Mutating a nanobody against RNA polymerase subunit omega

Our target is DNA-directed RNA polymerase subunit omega from Campylobacterales.

Target sequence: MNRLEITLSKALPFVGGDIYLLAIIVAKRAEQIANGDEPMVSENEIKDYKPADIALLELSKGLLEYDVA

Starting nanobody: QVQLQESGGGSVQAGGSLRLSCVASGSKFSFEVLDWYRQAPGKQRELVAGISDSGTPQYGDFVKGRFTISRDNAKNTVYLQMDSLKPEDTAVYYCAALQQIGRRKFVFYWGHGTQVTVSS

Predicted structure:
Amino acid sequence: MNRLEITLSKALPFVGGDIYLLAIIVAKRAEQIANGDEPMVSENEIKDYKPADIALLELSKGLLEYDVA
Amino acid sequence: QVQLQESGGGSVQAGGSLRLSCVASGSKFSFEVLDWYRQAPGKQRELVAGISDSGTPQYGDFVKGRFTISRDNAKNTVYLQMDSLKPEDTAVYYCAALQQIGRRKFVFYWGHGTQVTVSS
Repeated sequence: MNRLEITLSKALPFVGGDIYLLAIIVAKRAEQIANGDEPMVSENEIKDYKPADIALLELSKGLLEYDVA
Repeated sequence: QVQLQESGGGSVQAGGSLRLSCVASGSKFSFEVLDWYRQAPGKQRELVAGISDSGTPQYGDFVKGRFTISRDNAKNTVYLQMDSLKPEDTAVYYCAALQQIGRRKFVFYWGHGTQVTVSS
């Protein structure tokens, strides 16, 4: 099981298993990172990660907040 | 408080068409995504269509080109044009919305639902 599969399995519960919502949240955060926003995880942890993978990791760690109103 | 109100549901014969509308109110902020979900009796709620604030649509596999989602950002309104309706499209259709309210915070809202019934 590679890191991406493990990260996905940890992130998906935060959006209630909804892959569409996961993809949209990740894409929005990835755009911020690609545009120069600082990642919320250490550089050691995200070595060679693409912005989308960084965003997924942030969500998997609960660093992005998701609520159902 | 954000509220989503669906309209346009009803009964139609198979092969017919309906147009659903959903108005989002109660926030000055735009919505990142506006969605339509549906739930038939005894089934899981499933994504029908979604549309981003840039206008990029996505559709559930079962749609197969029969439905078209669109949005009017000035009115915070999302539409679902449903053509070539089949009895299996019978369900309660829910509007839903994703809003980013801070750099790190997203909120998801559900509408009240509108019934669509397709007779054979």

All the structures and binding effects here are computed predictions, not measurements.

We begin with p.Arg104Ile + p.Phe106Val in the binder's CDR3, numbering sequentially along each chain, and the predicted effect on binding is strongly unfavorable. Originally, binder Arg104 rests on target Met40 and binder Phe106 on target Ile25 and Lys28, while their backbones pair with a target strand. The variant cannot be placed reliably, so we cannot see which contacts suffer. The starting nanobody remains the current lead.

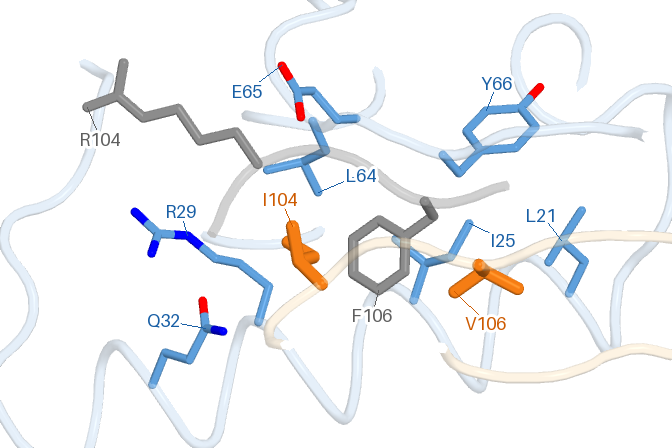
Here is p.Arg104Ile + p.Phe106Val, with old side chains gray, new ones orange, and target residues, including Ile25 and Glu65, blue. These views use one predicted model apiece and draw its polar contacts as dashes; the text counts only contacts that most of the models share.

Next is p.Arg104Lys, which by the model's reckoning binds about as well as the current lead. Lysine keeps the positive charge, the packing on target Met40 and the backbone hydrogen bond to target Glu65, so arginine itself seems dispensable. Binder Gln58 slips off target Tyr20, and we leave the mutation behind.

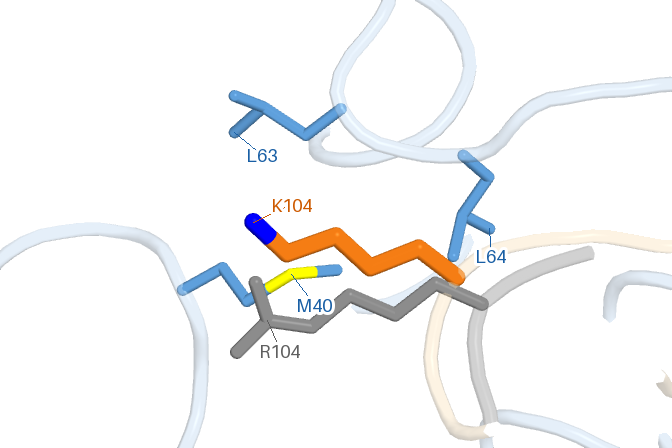
We see p.Arg104Lys beside target Met40 and Leu64.

Carrying p.Asp35Ser + p.Gly50Asn, the nanobody is predicted to bind much like the current lead, which stays. These CDR1 and CDR2 positions only graze the target, around Tyr20 before and Ile24 afterward. Target Lys28 loses its salt bridge to binder Glu32 and its packing with binder Phe106, at no evident net cost.

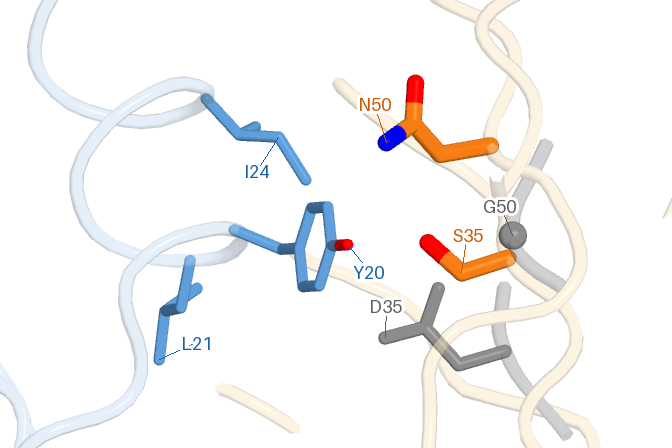
This is p.Asp35Ser + p.Gly50Asn near target Tyr20, Leu21 and Ile24.

For p.Gly50Asn + p.Phe108Val + p.Tyr109Gly, the model flags a possible large loss of affinity. In the current lead, binder Phe108 lies against target Leu21 and Tyr66, and binder Tyr109 against target Ala69. Removing both rings may strip away too much packing, but the variant has no trustworthy bound structure to confirm that.

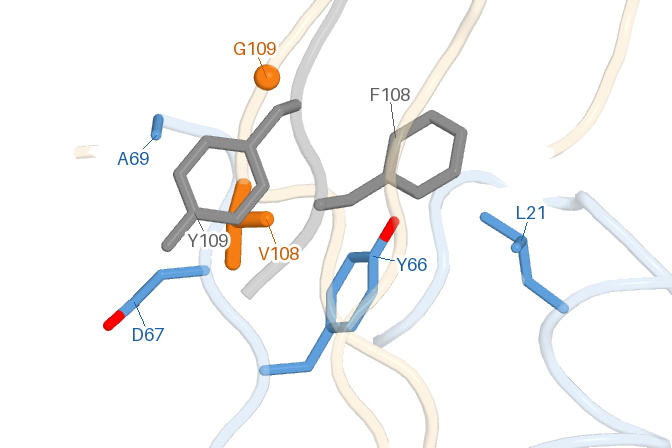
Laid onto the earlier pose, p.Phe108Val + p.Tyr109Gly appears with target Leu21, Tyr66 and Ala69.

The model says p.Ile51Glu + p.Phe106Leu greatly weakens the interface, and it settles on no convincing arrangement. Binder Ile51 in CDR2 hardly reaches target Tyr20, whereas binder Phe106 covers target Ile25 and Lys28. The lost ring is a suspect, but so is a charge replacing a hydrophobic residue.

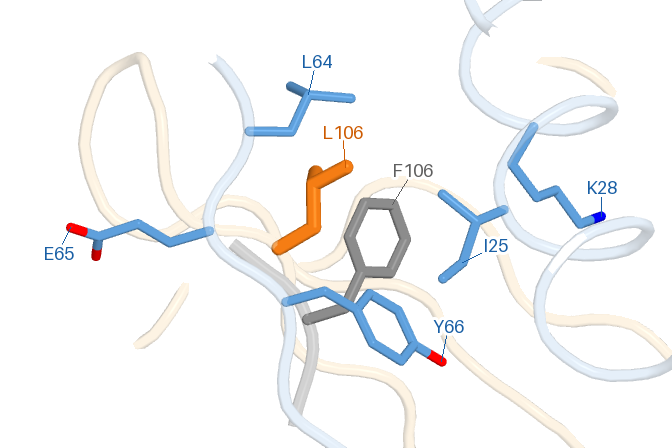
We see p.Phe106Leu among target Ile25, Lys28 and Glu65.

With p.Glu32Asp + p.Tyr109Glu, the computed effect on binding is unfavorable. The shorter Asp32 in the binder's CDR1 still forms a salt bridge with target Lys28, and binder Glu109 still touches target Ala69. Since the contacts survive, they do not explain the decline.

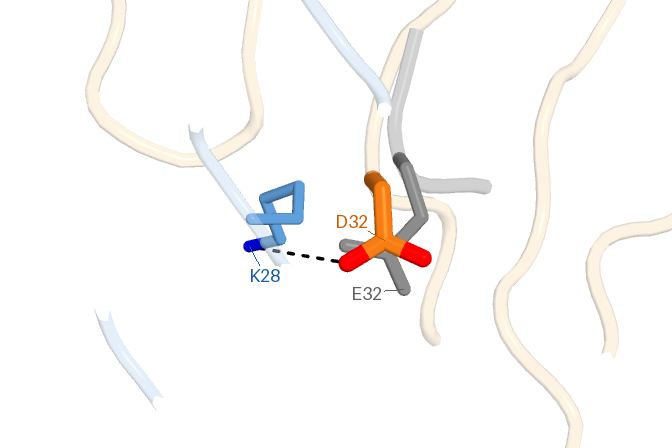
Here p.Glu32Asp sits beside target Lys28.

Now take p.Val33Ser + p.Arg103Pro, reckoned by the model a far stronger binder. In CDR1, Ser33 keeps valine's packing on target Tyr20 and Ile24 and adds a hydrogen bond to that tyrosine, which also gains packing from binder Asp35 and a hydrogen bond from the backbone of binder Ile51. In CDR3, Arg103 skims target Arg29, Gln32 and Asp37, while proline skims only Gln32. Proline may stiffen the loop and relieve repulsion from target Arg29, though we cannot divide the credit. This design becomes the current lead.

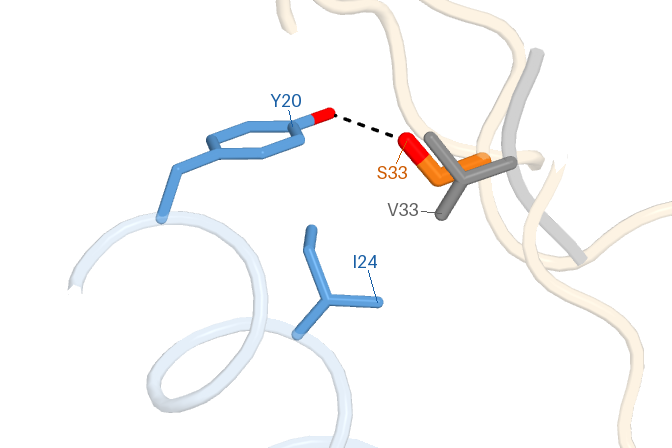
This is p.Val33Ser with target Tyr20 and Ile24.

Carrying p.Leu98Phe + p.Phe108Tyr, the nanobody is expected to bind far worse than the current lead. In CDR3, Leu98 normally meets target Ile24 and Ile25, and Phe108 meets target Leu21 and Tyr66. Extra bulk or a hydroxyl may suit this hydrophobic patch poorly, but the variant's placement is too uncertain to tell.

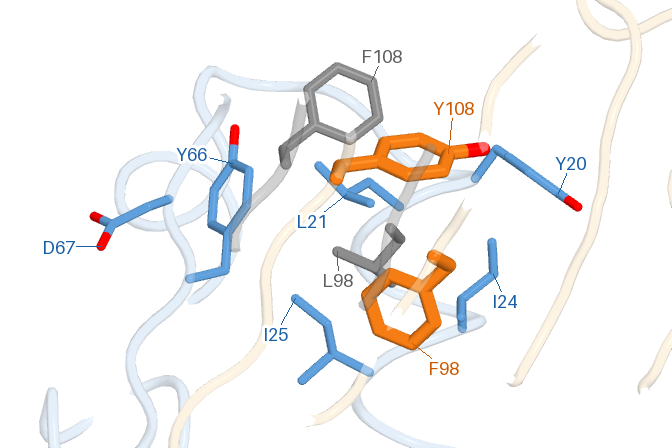
We see p.Leu98Phe + p.Phe108Tyr near target Leu21, Ile24, Ile25 and Tyr66.

The combination p.Ser33Gly + p.Ile51Tyr + p.Phe106Leu is flagged for a steep predicted drop in affinity. It removes the binder hydroxyl that can bond to target Tyr20, enlarges a residue whose backbone bonds to the same tyrosine, and takes the ring off target Ile25 and Lys28. No dependable complex emerges, as with each earlier design that shrinks binder Phe106.

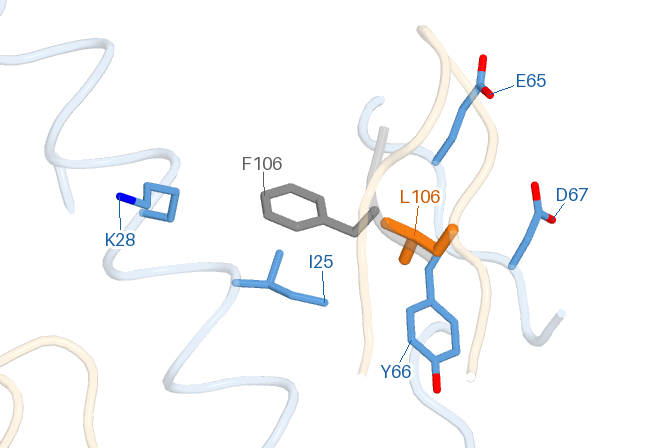
Laid onto the earlier pose, p.Phe106Leu appears with target Ile25 and Lys28.

For p.Phe108Leu, the model says the interface strengthens. Leucine keeps the packing on target Leu21 and Tyr66 and the backbone hydrogen bonds with target Asp67 and Ala69. Perhaps a smaller, flexible hydrophobic side chain fits more comfortably, although the contacts show no gain. Binder Ser33 even loses its hydrogen bond to target Tyr20. We carry Leu108 forward in the current lead.

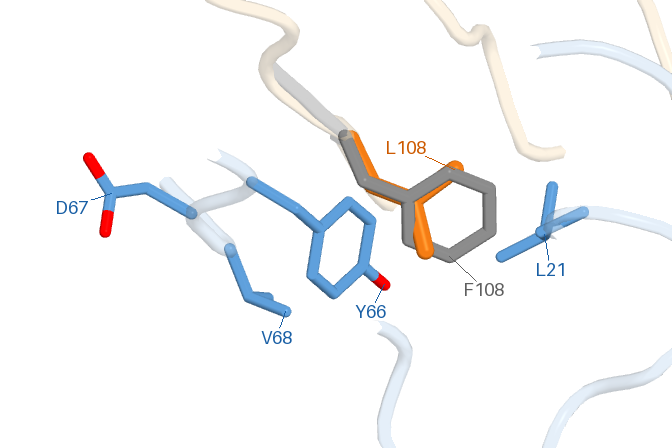
Here p.Phe108Leu sits by target Leu21 and Tyr66.

The prediction for p.Pro57Thr + p.Gln100Ala + p.Arg104Gly is a favorable effect on binding. Binder position 57, in CDR2, makes no lasting contact either way. Binder Ala100 settles against target Lys28, which glutamine only brushes. Binder Gly104 gives up target Met40, keeps its backbone pairing with target Glu65, and adds a backbone hydrogen bond to target Gln32. Binder Gly102 also bonds to that glutamine, and binder Phe106 reaches target Arg29.

Smaller side chains plausibly let CDR3 lie closer to the target helix. That seems to outweigh three lost contacts: binder Ile51 with target Tyr20, binder Leu98 with target Tyr66, and the salt bridge from binder Lys105 to target Asp67. All three mutations join the current lead.

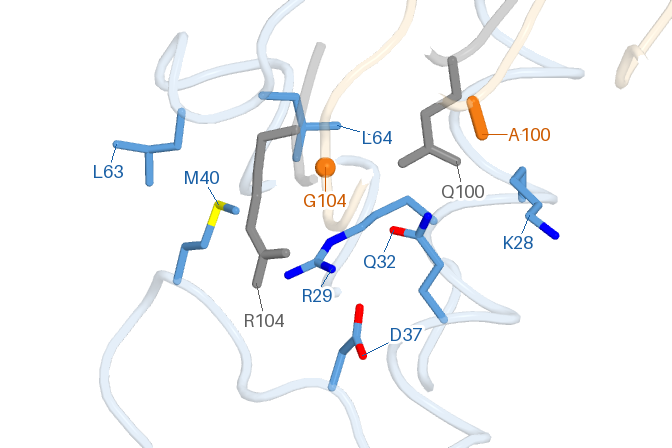
This is p.Gln100Ala + p.Arg104Gly with target Lys28, Gln32 and Met40.

With p.Leu98Ile + p.Pro103Lys, the nanobody is predicted to bind far worse. Binder Ile98 holds target Ile24 but lets go of Ile25. Binder Lys103 engages target Glu38 and Met40, where proline makes little contact, but brings positive charge near target Arg29. Packing also falls away at binder Asp35, Ala100 and Leu108, so both repulsion and a looser fit may contribute.

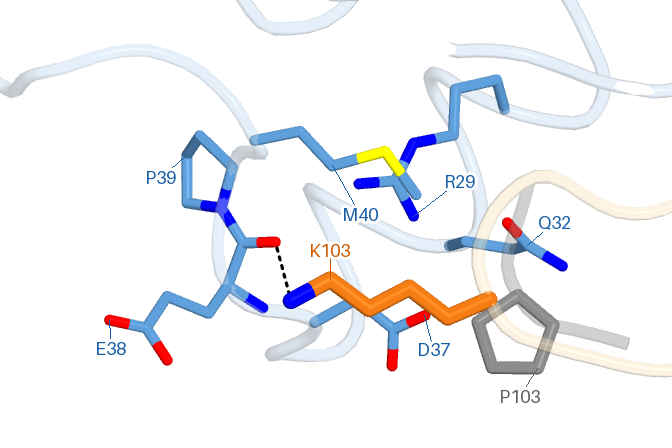
We see p.Pro103Lys near target Arg29, Glu38 and Met40.

On p.Asp35Asn, the model flags a possible sharp loss of affinity. In the current lead, binder Asp35 both touches target Tyr20 and hydrogen-bonds to it; asparagine keeps only the touch. The carboxylate is probably the better acceptor for the tyrosine hydroxyl. Serine's earlier tolerance here fits, since the starting nanobody has no such bond to lose.

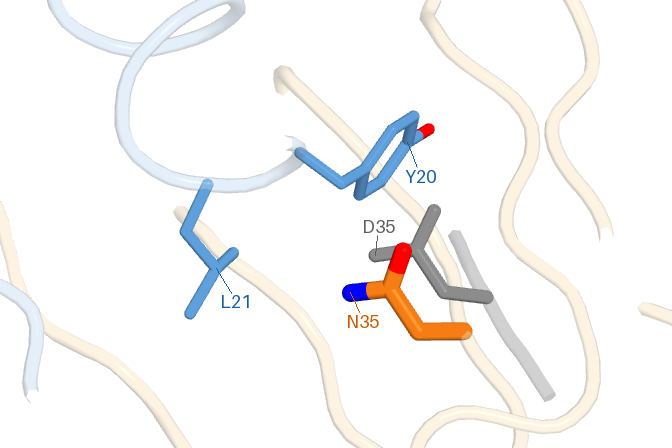
Here p.Asp35Asn sits beside target Tyr20 and Leu21.

The model says p.Gly50Ser + p.Gly104Pro + p.Leu108Tyr weakens the interface severely. Binder Pro104 packs against target Met40 and Leu64 but loses glycine's bond to target Gln32. Binder Tyr108 keeps leucine's contacts, and binder Ser50 merely grazes target Ile24. Meanwhile, binder Asp35 and Ala100 disengage from target Tyr20 and Lys28, respectively. Those losses may matter, but we cannot pin them on one mutation.

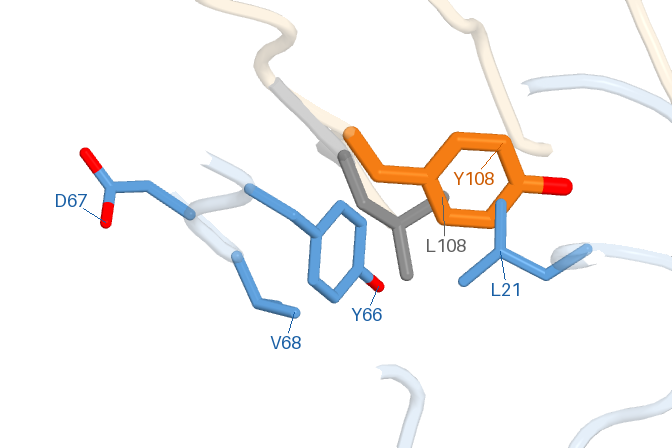
This is p.Leu108Tyr with target Leu21 and Tyr66.

For p.Gly50Val + p.Ala100Thr, the computed effect on binding is very unfavorable. Binder Val50 gains packing on target Ile24, but binder Thr100 leaves target Lys28, binder Leu98 leaves target Ile25, and binder Asp35 loses its hold on target Tyr20. A side chain at binder position 50 may disturb that hold once it has formed.

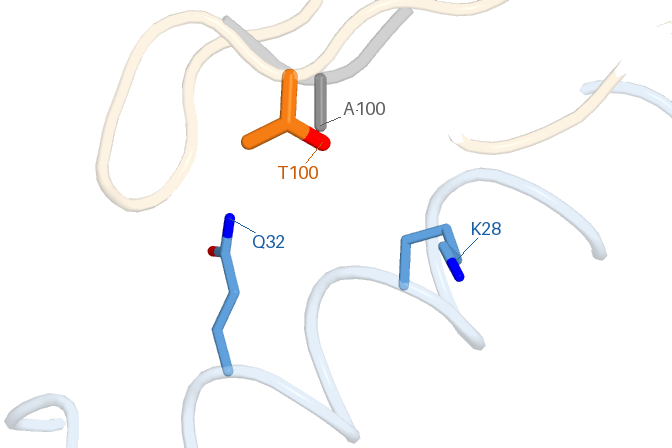
We see p.Ala100Thr near target Lys28 and Gln32.

The p.Ser33Arg + p.Pro103Arg + p.Phe106Trp design is, by the model's reckoning, a much weaker binder. Binder Arg33 still touches target Ile24, and binder Trp106 adds target Leu64 to phenylalanine's contacts. Binder Arg103, like lysine before it, reaches target Glu38 and Met40 but approaches target Arg29. Target Lys28 switches its salt bridge from binder Glu32 to Asp53, binder Tyr37 loses its hydrogen bond to target Asp18, and binder Leu98 loses target Ile25. The added packing apparently cannot compensate.

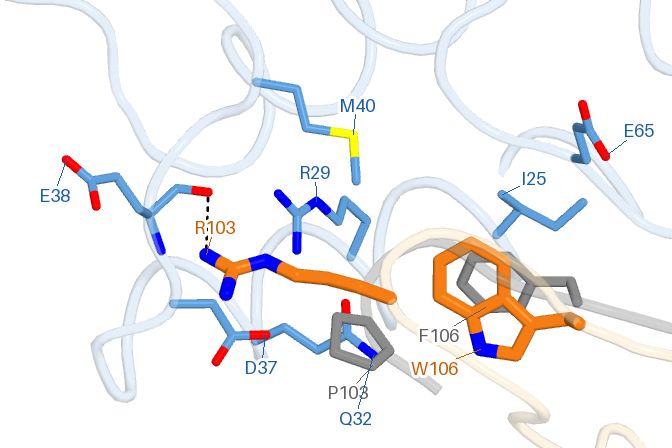
Here is p.Pro103Arg + p.Phe106Trp among target Ile25, Arg29, Glu38 and Met40.

Carrying p.Leu98Val + p.Gly102Tyr, the nanobody is expected to bind far worse. Binder Val98 reaches target Ile24 but not Ile25. Binder Tyr102 trades glycine's backbone bond to target Gln32 for a hydrogen bond to target Glu65, and binder Lys105 regains its salt bridge with target Asp67. Either mutation could be responsible.

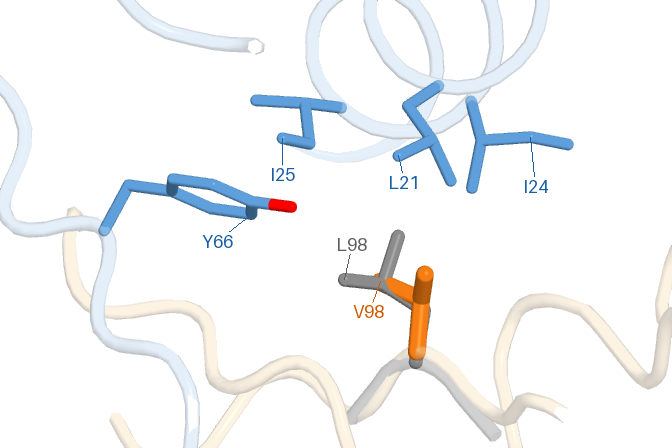
This is p.Leu98Val with target Ile24 and Ile25.

For p.Gly104Asp + p.Tyr109Asn, the model flags a possible loss of affinity. Binder Asp104 touches target Met40 and stays paired with target Glu65, but neither it nor binder Gly102 now bonds to target Gln32. Binder Phe106 comes off target Arg29, and binder Asn109 only brushes target Ala69, on which tyrosine rests. The loop may lie less snugly, though we cannot separate the two mutations.

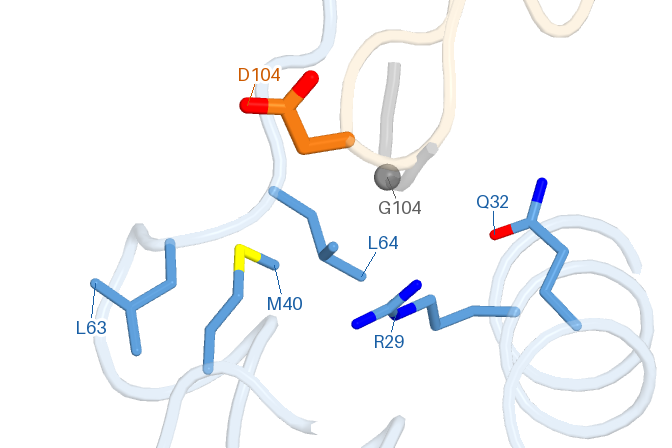
We see p.Gly104Asp near target Arg29, Gln32 and Met40.

The model says p.Leu98Val on its own greatly weakens the interface. Valine again misses target Ile25, while binder Ala100 comes off target Lys28 and binder Leu108 off target Tyr66. Binder Asp53 gains a salt bridge to target Lys28, but binder Glu32 nears the like-charged target Glu31. This mutation alone is enough, suggesting that leucine's reach and shape help seat the whole loop.

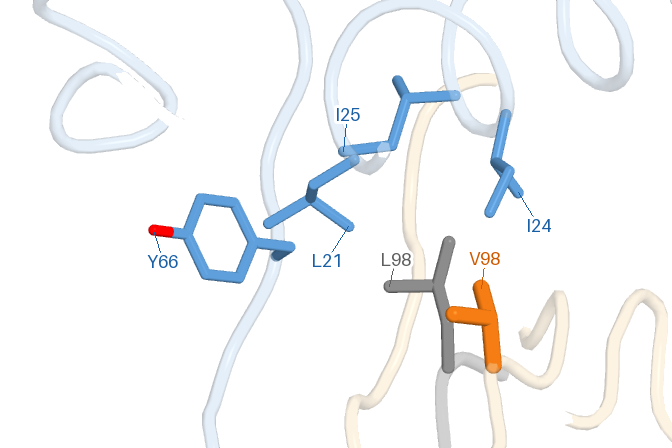
Here p.Leu98Val sits among target Leu21, Ile24, Ile25 and Tyr66.

The best design overall carries p.Val33Ser + p.Pro57Thr + p.Gln100Ala + p.Arg103Pro + p.Arg104Gly + p.Phe108Leu. It is predicted to bind far better than the starting nanobody, with a confidently modelled interface.

Final nanobody: QVQLQESGGGSVQAGGSLRLSCVASGSKFSFESLDWYRQAPGKQRELVAGISDSGTTQYGDFVKGRFTISRDNAKNTVYLQMDSLKPEDTAVYYCAALQAIGPGKFVLYWGHGTQVTVSS

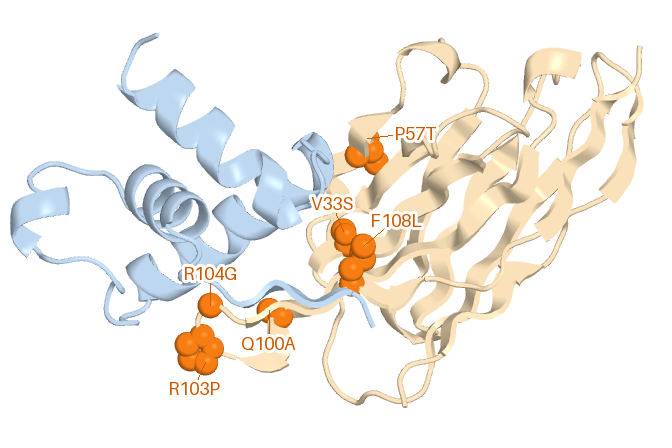
This is the whole final complex, with the target pale blue, the binder pale orange and the mutated side chains as orange spheres.

So what does this target want? The predictions favor a CDR3 whose backbone, at binder positions 104, 106 and 108, pairs with target Glu65, Asp67 and Ala69. They favor well-fitted hydrophobic side chains alongside: binder Leu98 on target Ile24 and Ile25, binder Phe106 on target Ile25, Lys28 and Arg29, and binder Leu108 on target Leu21 and Tyr66. Near target Gln32 they prefer a compact loop, with binder Ala100, Gly102, Pro103 and Gly104, although that evidence comes from combined mutations. Elsewhere, the favored binder offers the Asp35 carboxylate to target Tyr20, a small Ser33 to target Ile24, acidic Glu32 to target Lys28 and Tyr37 to target Asp18.

The clearest things to avoid, by these predictions, are valine at binder position 98 and asparagine at 35. Less certainly, they also disfavor shrinking binder Phe106, putting tyrosine at 108 or positive charge at 103, and adding a side chain at 50 once binder Asp35 holds target Tyr20.